Antibody design against a cold shock protein

The target was a cold shock protein from Actinomycetes, possibly a single domain of it.

Target sequence: MAHGTVKFFNPEEGWGTIASPDLPAGFDAWVHYSAIELDGFRELQAGEAVEFSYEEVQQDGFCFRATSVRKA

Starting antibody Fv, with VH and VL each numbered sequentially: VH: QVQLVQSGAEVKKPGSSVKVSCKASGGNFSYHKYSWVRQAPGQGLEWMGGILPVLDSINYAQKFQGRVTITADESTSTAYMELSSLRSEDTAVYYCARERMGYDLEGGSPYSALAIWGQGTTVTVSS VL: QSALTQPASVSASPGQSITISCTGTSSSVEYFNSISWYQQHPGKAPKLLIFDRKRGPSGVSHRFSGSKSGNTASLTISGLQAEDEADYYCASHSFFSPAVFGTGTKVTVL

Computed backbone of the complex, before any changes:
Amino acid sequence: MAHGTVKFFNPEEGWGTIASPDLPAGFDAWVHYSAIELDGFRELQAGEAVEFSYEEVQQDGFCFRATSVRKA
Amino acid sequence: QVQLVQSGAEVKKPGSSVKVSCKASGGNFSYHKYSWVRQAPGQGLEWMGGILPVLDSINYAQKFQGRVTITADESTSTAYMELSSLRSEDTAVYYCARERMGYDLEGGSPYSALAIWGQGTTVTVSS
Amino acid sequence: QSALTQPASVSASPGQSITISCTGTSSSVEYFNSISWYQQHPGKAPKLLIFDRKRGPSGVSHRFSGSKSGNTASLTISGLQAEDEADYYCASHSFFSPAVFGTGTKVTVL
């Protein structure tokens, strides 16, 4: 699992981004609320430390998608 | 309910600049993407660029690169689009729109649509 | 920047069904998930009709549906009504990429 920090999370639409030194420079991972492991409330906050799994997703270039996110 | 209210109509001379504002009512301004789209008389829709304020992440359509500047003021919940070196073919209605993120669990790629539109701002460029 | 091609106009009588095509210059299948459709009446801002197919935005009539086959997306309007007379645009907009609008289709109700 990689380690990262939540940059922001939009609780209204259930998505956000995670910054991590484990990703290539200049890239973040995006996270949909469905990837957040259940511990009661599937919501993240900016600055929160997380552990996450990710995959590369190609869409007119390279981006990274979080596949599982756990609060640290 | 979220509304986008744009600044009023503008008449400009060739070579000048115009700055159009788009004020969002309703919460979380910084967490949504905002696009700018223009439409010349009798023509189709043309995407100009967009911004995600929380990350200061800005993209421009290649056609407008170098002439358009998109900014946001989080304290007033207002997005701005400035177009410089105006020409007569820049005469158009300029729209702002708030994007909505979609996600296909099967495909795994995020996508976006322009869900909420401002009323439009008519910019006329004439000598 | 690649364009999405639509027919310039389509006309039909009330009660008929019409289909508007939206074709990319690429063979990419991602257009199915990234294509949105907009309706625009004269003098008004566009309105989002289809987002993620027919489970799109609230308030959109069930007479509007979207589909995809290969590199062509389609908007179908069933039971055509006078208020459907408008311009229609497709758009491709991946969250991380610039958006591209289609060329637009004028629908006339005869």

All structures and effects on binding described here were computed, not measured.

The first design carried VH Ser109→Trp, and the modelled interaction stayed about the same. Serine had only grazed target Val57 and Gln59, whereas tryptophan lay against both, reached Phe62 and Arg65, and hydrogen-bonded to Gln59. The added contact brought no clear benefit, and the starting design remained the running best.

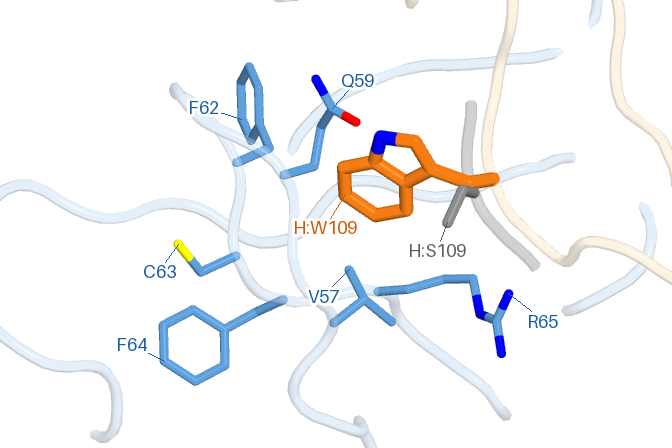
VH Ser109→Trp near target Val57, Gln59, Phe62 and Arg65, with the old side chain gray, the new one orange and target residues blue. In every panel, a dashed line is a polar contact in that particular model; a bond that most other predictions lack is treated as absent in the text.

Combining VH Tyr31→Arg, Leu55→Gly and Tyr103→Phe weakened the modelled interaction. Arg31 hydrogen-bonded to the backbone of target Phe9 and still held Asn10, but gave up Phe8. Glycine lost the leucine's contacts with target Lys7 and Phe8. Phe103 traded contact with target Arg65, including a hydrogen bond, for Trp15. Uncovering the Phe8 ring may have been costly, though no mutation could be blamed individually.

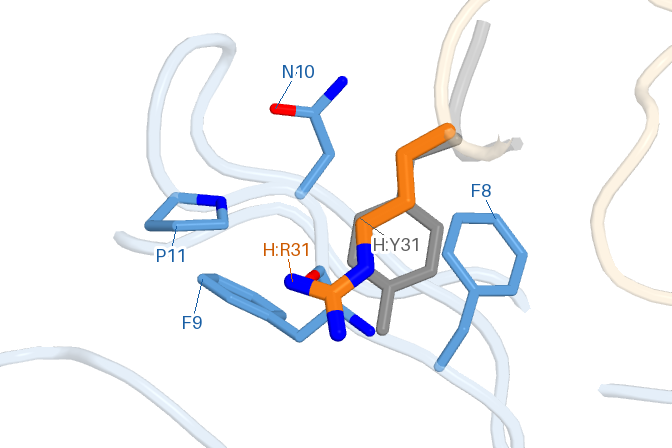
VH Tyr31→Arg beside target Phe8, Phe9, Asn10 and Pro11.

With VH Arg100→Ser, VH Pro110→Asp and VL Ser97→Ala, the modelled interaction was weaker. The complex could not be placed reliably, so the new contacts were unknown. VH Arg100 and VL Ser97 had been marginal to the interface, but Pro110 had rested on target Trp30. Replacing a rigid, nonpolar ring with a charge beside that tryptophan was one plausible cause.

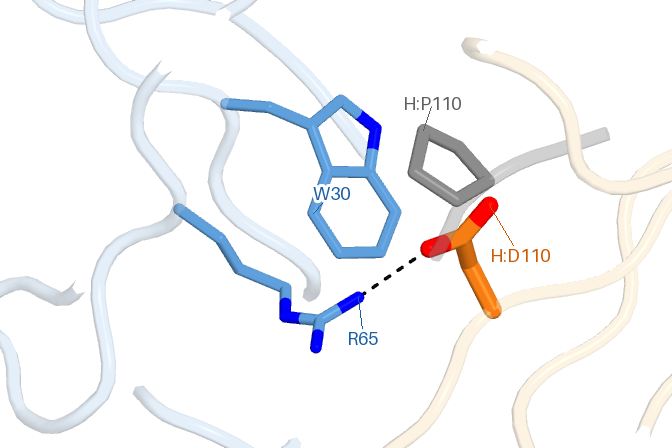
VH Pro110→Asp with target Trp30 and Arg65.

The single mutation VH His32→Tyr made the modelled interaction stronger. Histidine had lain against target Glu13; tyrosine kept that contact and added a hydrogen bond to Glu12, while neighbouring VH Tyr31 picked up target Pro11. A longer aromatic side chain tipped with a hydroxyl probably suited this acidic loop, since it could cover one glutamate and bond to the other. This design became the running best.

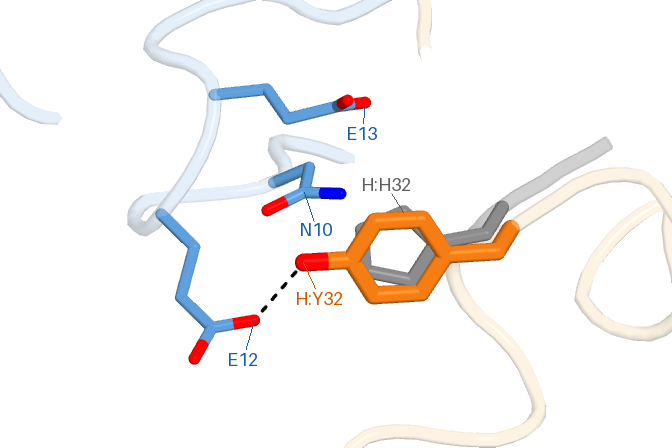
VH His32→Tyr beside target Asn10, Glu12 and Glu13.

VL Phe95→Leu left the modelled interaction essentially unchanged. Both side chains sat against target Trp15, suggesting that hydrophobic bulk was enough here without an aromatic ring. The running best kept phenylalanine.

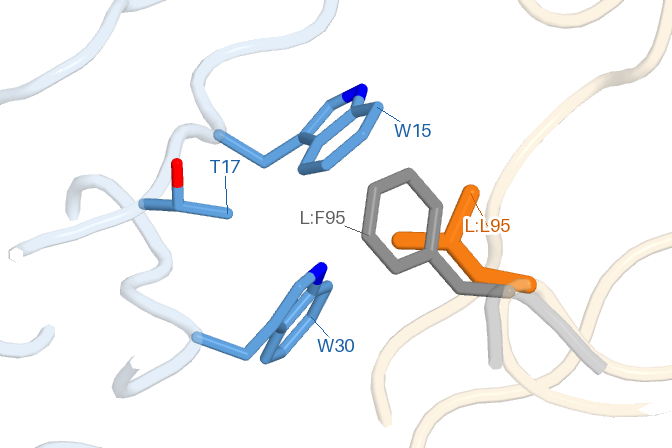
VL Phe95→Leu near target Trp15, Thr17 and Trp30.

Next came VH Tyr32→Arg, Leu55→Tyr and Gly108→Asn, which together gave a far weaker modelled interaction. No dependable pose emerged. The design had replaced the tyrosine bonded to target Glu12, the leucine covering Lys7 and Phe8, and a flexible glycine at the fringe of Trp30, Val57 and Arg65. Any of these could have contributed.

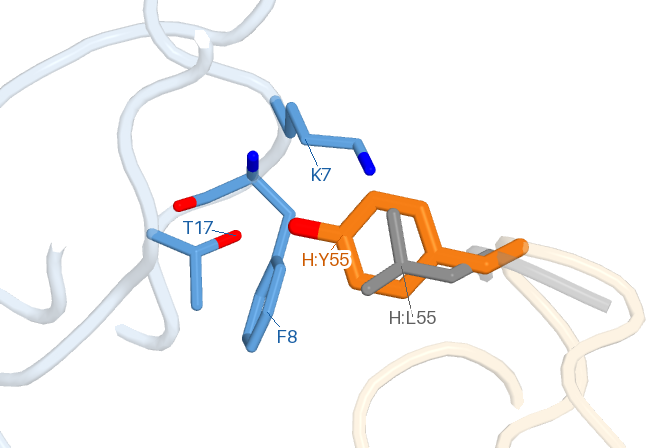
VH Leu55→Tyr near target Lys7, Phe8 and Thr17, with the variant laid onto the earlier design's pose.

When VH Tyr103→Arg, VH Gly108→Met and VL Asn33→Gln were combined, the modelled interaction weakened. Tyr103 had nestled against target Trp30, His32 and Arg65 and hydrogen-bonded to the last, but arginine found no lasting contact. Met108 only brushed the target, and VL position 33 made no stable contact in either form. Losing the ring at VH 103 seemed the likeliest cause.

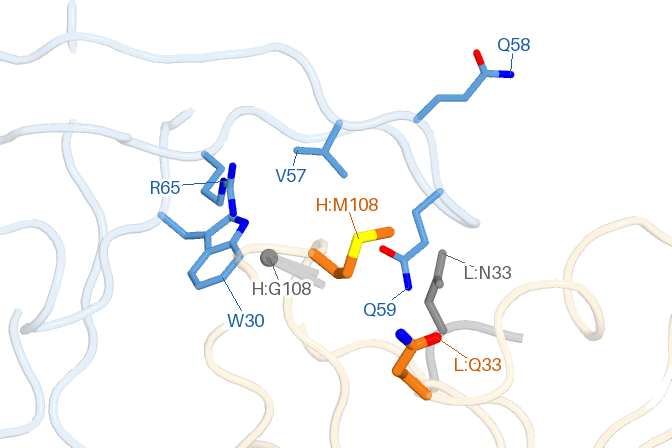
VH Gly108→Met and VL Asn33→Gln with target Trp30, Val57, Gln58, Gln59 and Arg65.

VH Val54→Tyr made little difference to the modelled interaction. Tyrosine kept the valine's contact with target Phe8 and extended to Ala46. Elsewhere, VH Asn28 settled against target Glu12, while VH Leu55 slipped off Lys7. Gains and losses may have cancelled, and valine was retained.

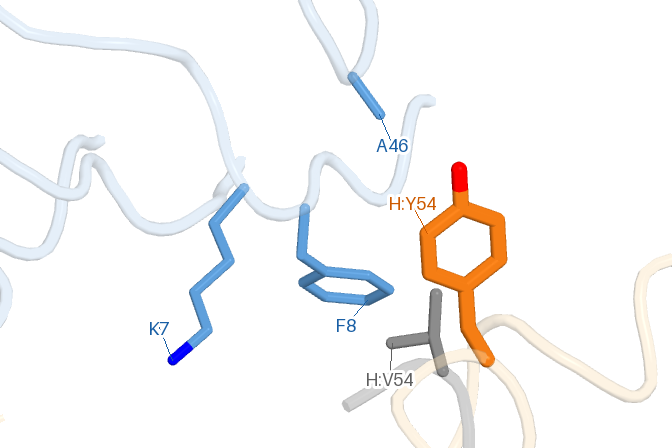
VH Val54→Tyr near target Lys7, Phe8 and Ala46.

A design with VH Tyr31→Leu, VH Tyr103→Phe and VL Glu30→Arg strengthened the modelled interaction. Leu31 kept the backbone hydrogen bond to target Asn10 and lay against Phe8 rather than Pro11. Phe103 lost target Arg65 but spanned Trp15, Trp30 and His32, an aromatic surface suited to a nonpolar ring. VL Glu30 had made no stable contact, whereas arginine formed a salt bridge with target Asp60. VH Tyr32 also closed in on target Glu12, and VH Met101 on Glu13.

No mutation could take sole credit, particularly as Phe103 had also appeared in an earlier design with a weaker modelled interaction. All three were carried forward in the new running best.

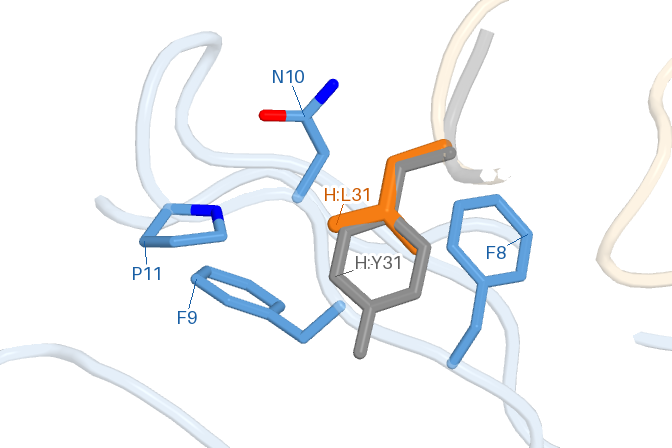
VH Tyr31→Leu beside target Phe8, Phe9, Asn10 and Pro11.

VH Leu31→Asp, Ser109→Thr and Pro110→Phe together produced a weaker modelled interaction. Asp31 kept the leucine's contacts, but put a negative charge by target Phe8 and near the acidic loop. Thr109 lost a backbone hydrogen bond to target Gln59, while Phe110 made one and spread from Trp30 to Val31, His32 and Arg65. Contacts shifted elsewhere too: VH Asn28, Met101 and Phe103 let go of target Glu12, Glu13 and Trp15, respectively. The charge or these rearrangements may have outweighed the added packing.

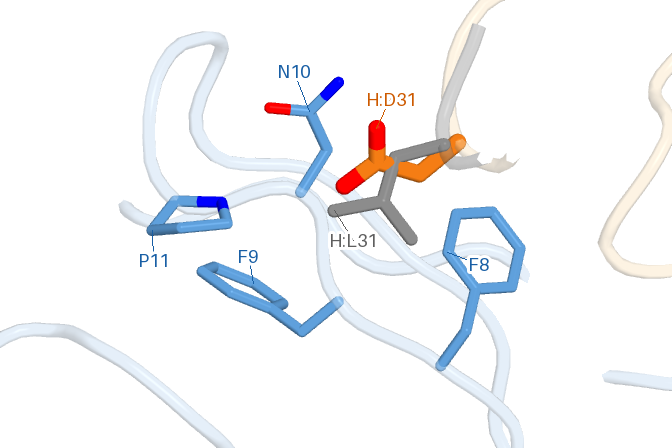
VH Leu31→Asp with target Phe8, Phe9, Asn10 and Pro11.

On its own, VH Phe103→Thr weakened the modelled interaction. Phenylalanine had touched target Trp15, Trp30 and His32, and threonine held none of them. A short, polar side chain apparently could not stand in for a broad ring on this aromatic patch.

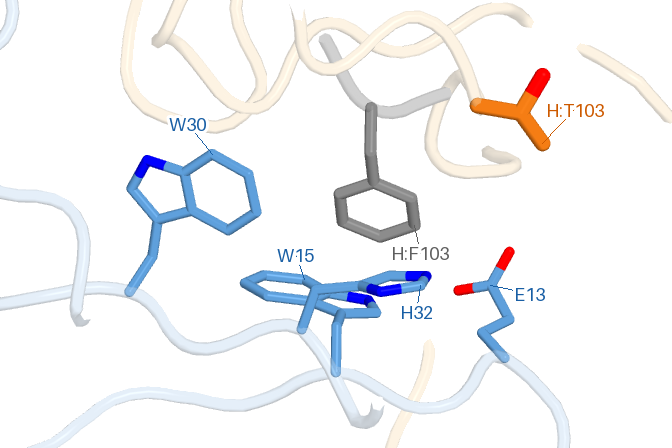
VH Phe103→Thr near target Glu13, Trp15, Trp30 and His32.

After VH Leu55→Pro, the modelled interaction was weaker. Proline still met target Lys7 and Phe8, so its own contacts did not explain the result. VH Leu31 gained target Pro11, but VH Val54 lost Phe8, hinting that proline's constrained backbone had disturbed the neighbouring residue.

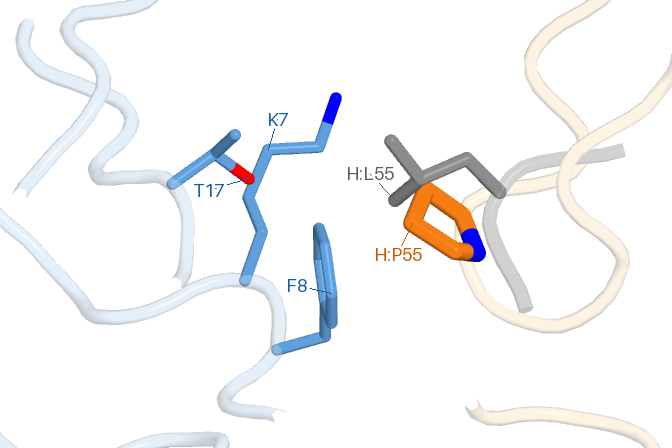
VH Leu55→Pro beside target Lys7, Phe8 and Thr17.

The combination of VH Leu105→Phe, VH Gly107→Tyr and VL Ser97→Gly also weakened the modelled interaction. Phe105 kept target His32 and reached Ser34, but the backbone hydrogen bond to Arg65 passed to VH Gly108. Tyr107 found no stable partner where glycine had skimmed the surface, and VL Gly97 lost the serine's contact with target Asp60. The pose shifted and VH Phe103 left target Trp15, perhaps because the extra bulk in CDR-H3 fitted poorly.

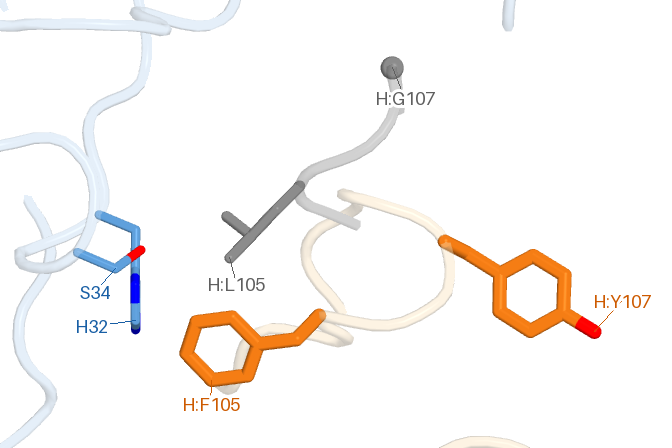
VH Leu105→Phe and Gly107→Tyr with target His32 and Ser34, the old binder laid onto the new pose.

VH Tyr32→Leu, tested alone, gave a weaker modelled interaction. Tyrosine had lain along target Glu12 and Glu13 and hydrogen-bonded to Glu12. Leucine, shorter and unable to form that bond, only grazed Asn10 and Glu13. This supported the inference that both the ring and its hydroxyl were useful here.

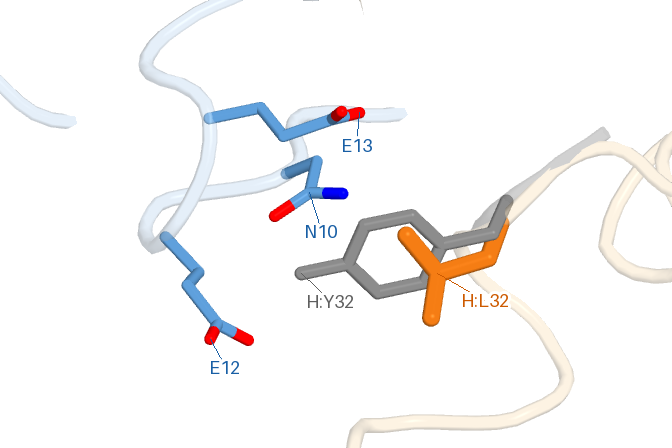
VH Tyr32→Leu near target Asn10, Glu12 and Glu13.

With VH Leu52→Ile, Leu55→Phe and Met101→Ala, the modelled interaction became much weaker. Ile52 lost target Phe8, although Phe55 kept Lys7 and Phe8. Ala101 still touched target Trp15 and made backbone hydrogen bonds to it and Glu13, but no longer packed against Glu13. The pose moved: VH Val54 left target Phe8, and the backbone bonds from VH Leu31 to Asn10 and VH Leu105 to Arg65 disappeared. New contacts by VH Asn28 and Phe103 evidently did not compensate for this widespread loosening.

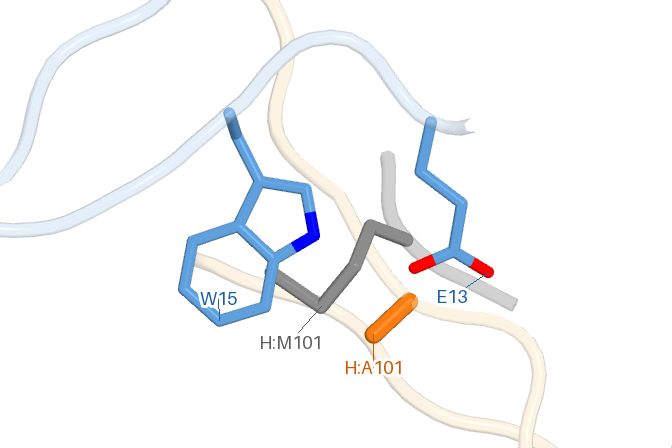
VH Met101→Ala beside target Glu13 and Trp15.

VH Asn28→Ile, Tyr32→Arg and Phe103→Met yielded a far weaker modelled interaction. Ile28 lost the hydrogen bond to target Glu12. Arg32 replaced the tyrosine's bond with salt bridges to Glu12 and Glu13. Met103 kept target Trp15 and His32 but missed Trp30, and VH Met101 stopped packing against Glu13. The causes could not be separated, but complementary charge was not enough to rescue this combination.

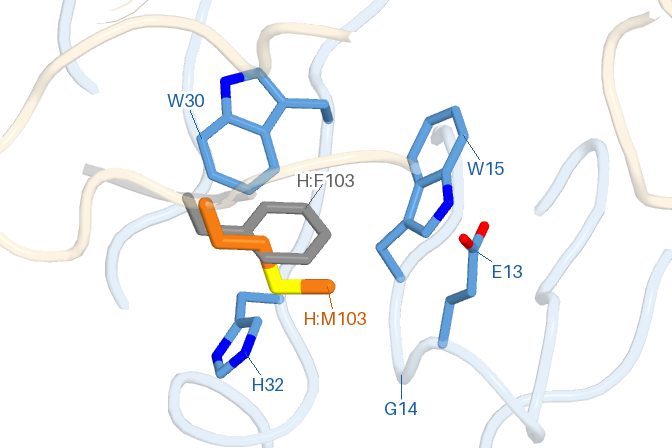
VH Phe103→Met near target Glu13, Trp15, Trp30 and His32.

The best design overall carried VH Tyr31→Leu, VH His32→Tyr, VH Tyr103→Phe and VL Glu30→Arg. Its modelled interaction was far stronger than that of the starting design, although the predicted interface was only moderately confident.

Final sequence: VH: QVQLVQSGAEVKKPGSSVKVSCKASGGNFSLYKYSWVRQAPGQGLEWMGGILPVLDSINYAQKFQGRVTITADESTSTAYMELSSLRSEDTAVYYCARERMGFDLEGGSPYSALAIWGQGTTVTVSS VL: QSALTQPASVSASPGQSITISCTGTSSSVRYFNSISWYQQHPGKAPKLLIFDRKRGPSGVSHRFSGSKSGNTASLTISGLQAEDEADYYCASHSFFSPAVFGTGTKVTVL

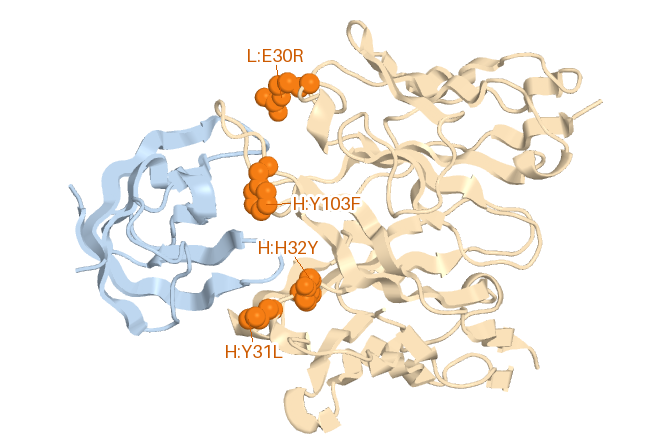
The whole final complex, with the target pale blue, the binder pale orange and side chains that differ from the start as orange spheres.

The predictions favored hydrophobic cover for this target's exposed aromatic residues. VH Leu31, Leu52, Val54 and Leu55 surrounded target Phe8. An aromatic ring at VH 103 met target Trp30 and His32 and, as phenylalanine, Trp15. VH Met101 and a hydrophobic residue at VL 95 also covered Trp15, and VH Pro110 rested on Trp30.

The target's acidic residues favored well-placed polar partners: tyrosine at VH 32, supported by VH Asn28, for Glu12 and Glu13, and VL Arg30, Ser94 and Ser97 around Asp60. Backbone hydrogen bonds from VH 31, 101, 105 and 109 completed the interface.

The clearest mutations to avoid, each isolated in the predictions, were threonine at VH 103, leucine at VH 32 and proline at VH 55. Arginine at VH 32, replacement of VH Pro110 and added bulk at VH Gly107 or Gly108 looked unfavorable only as parts of combinations. Larger rings at VH 54 or 109 touched more of the target without a clear gain in predicted binding.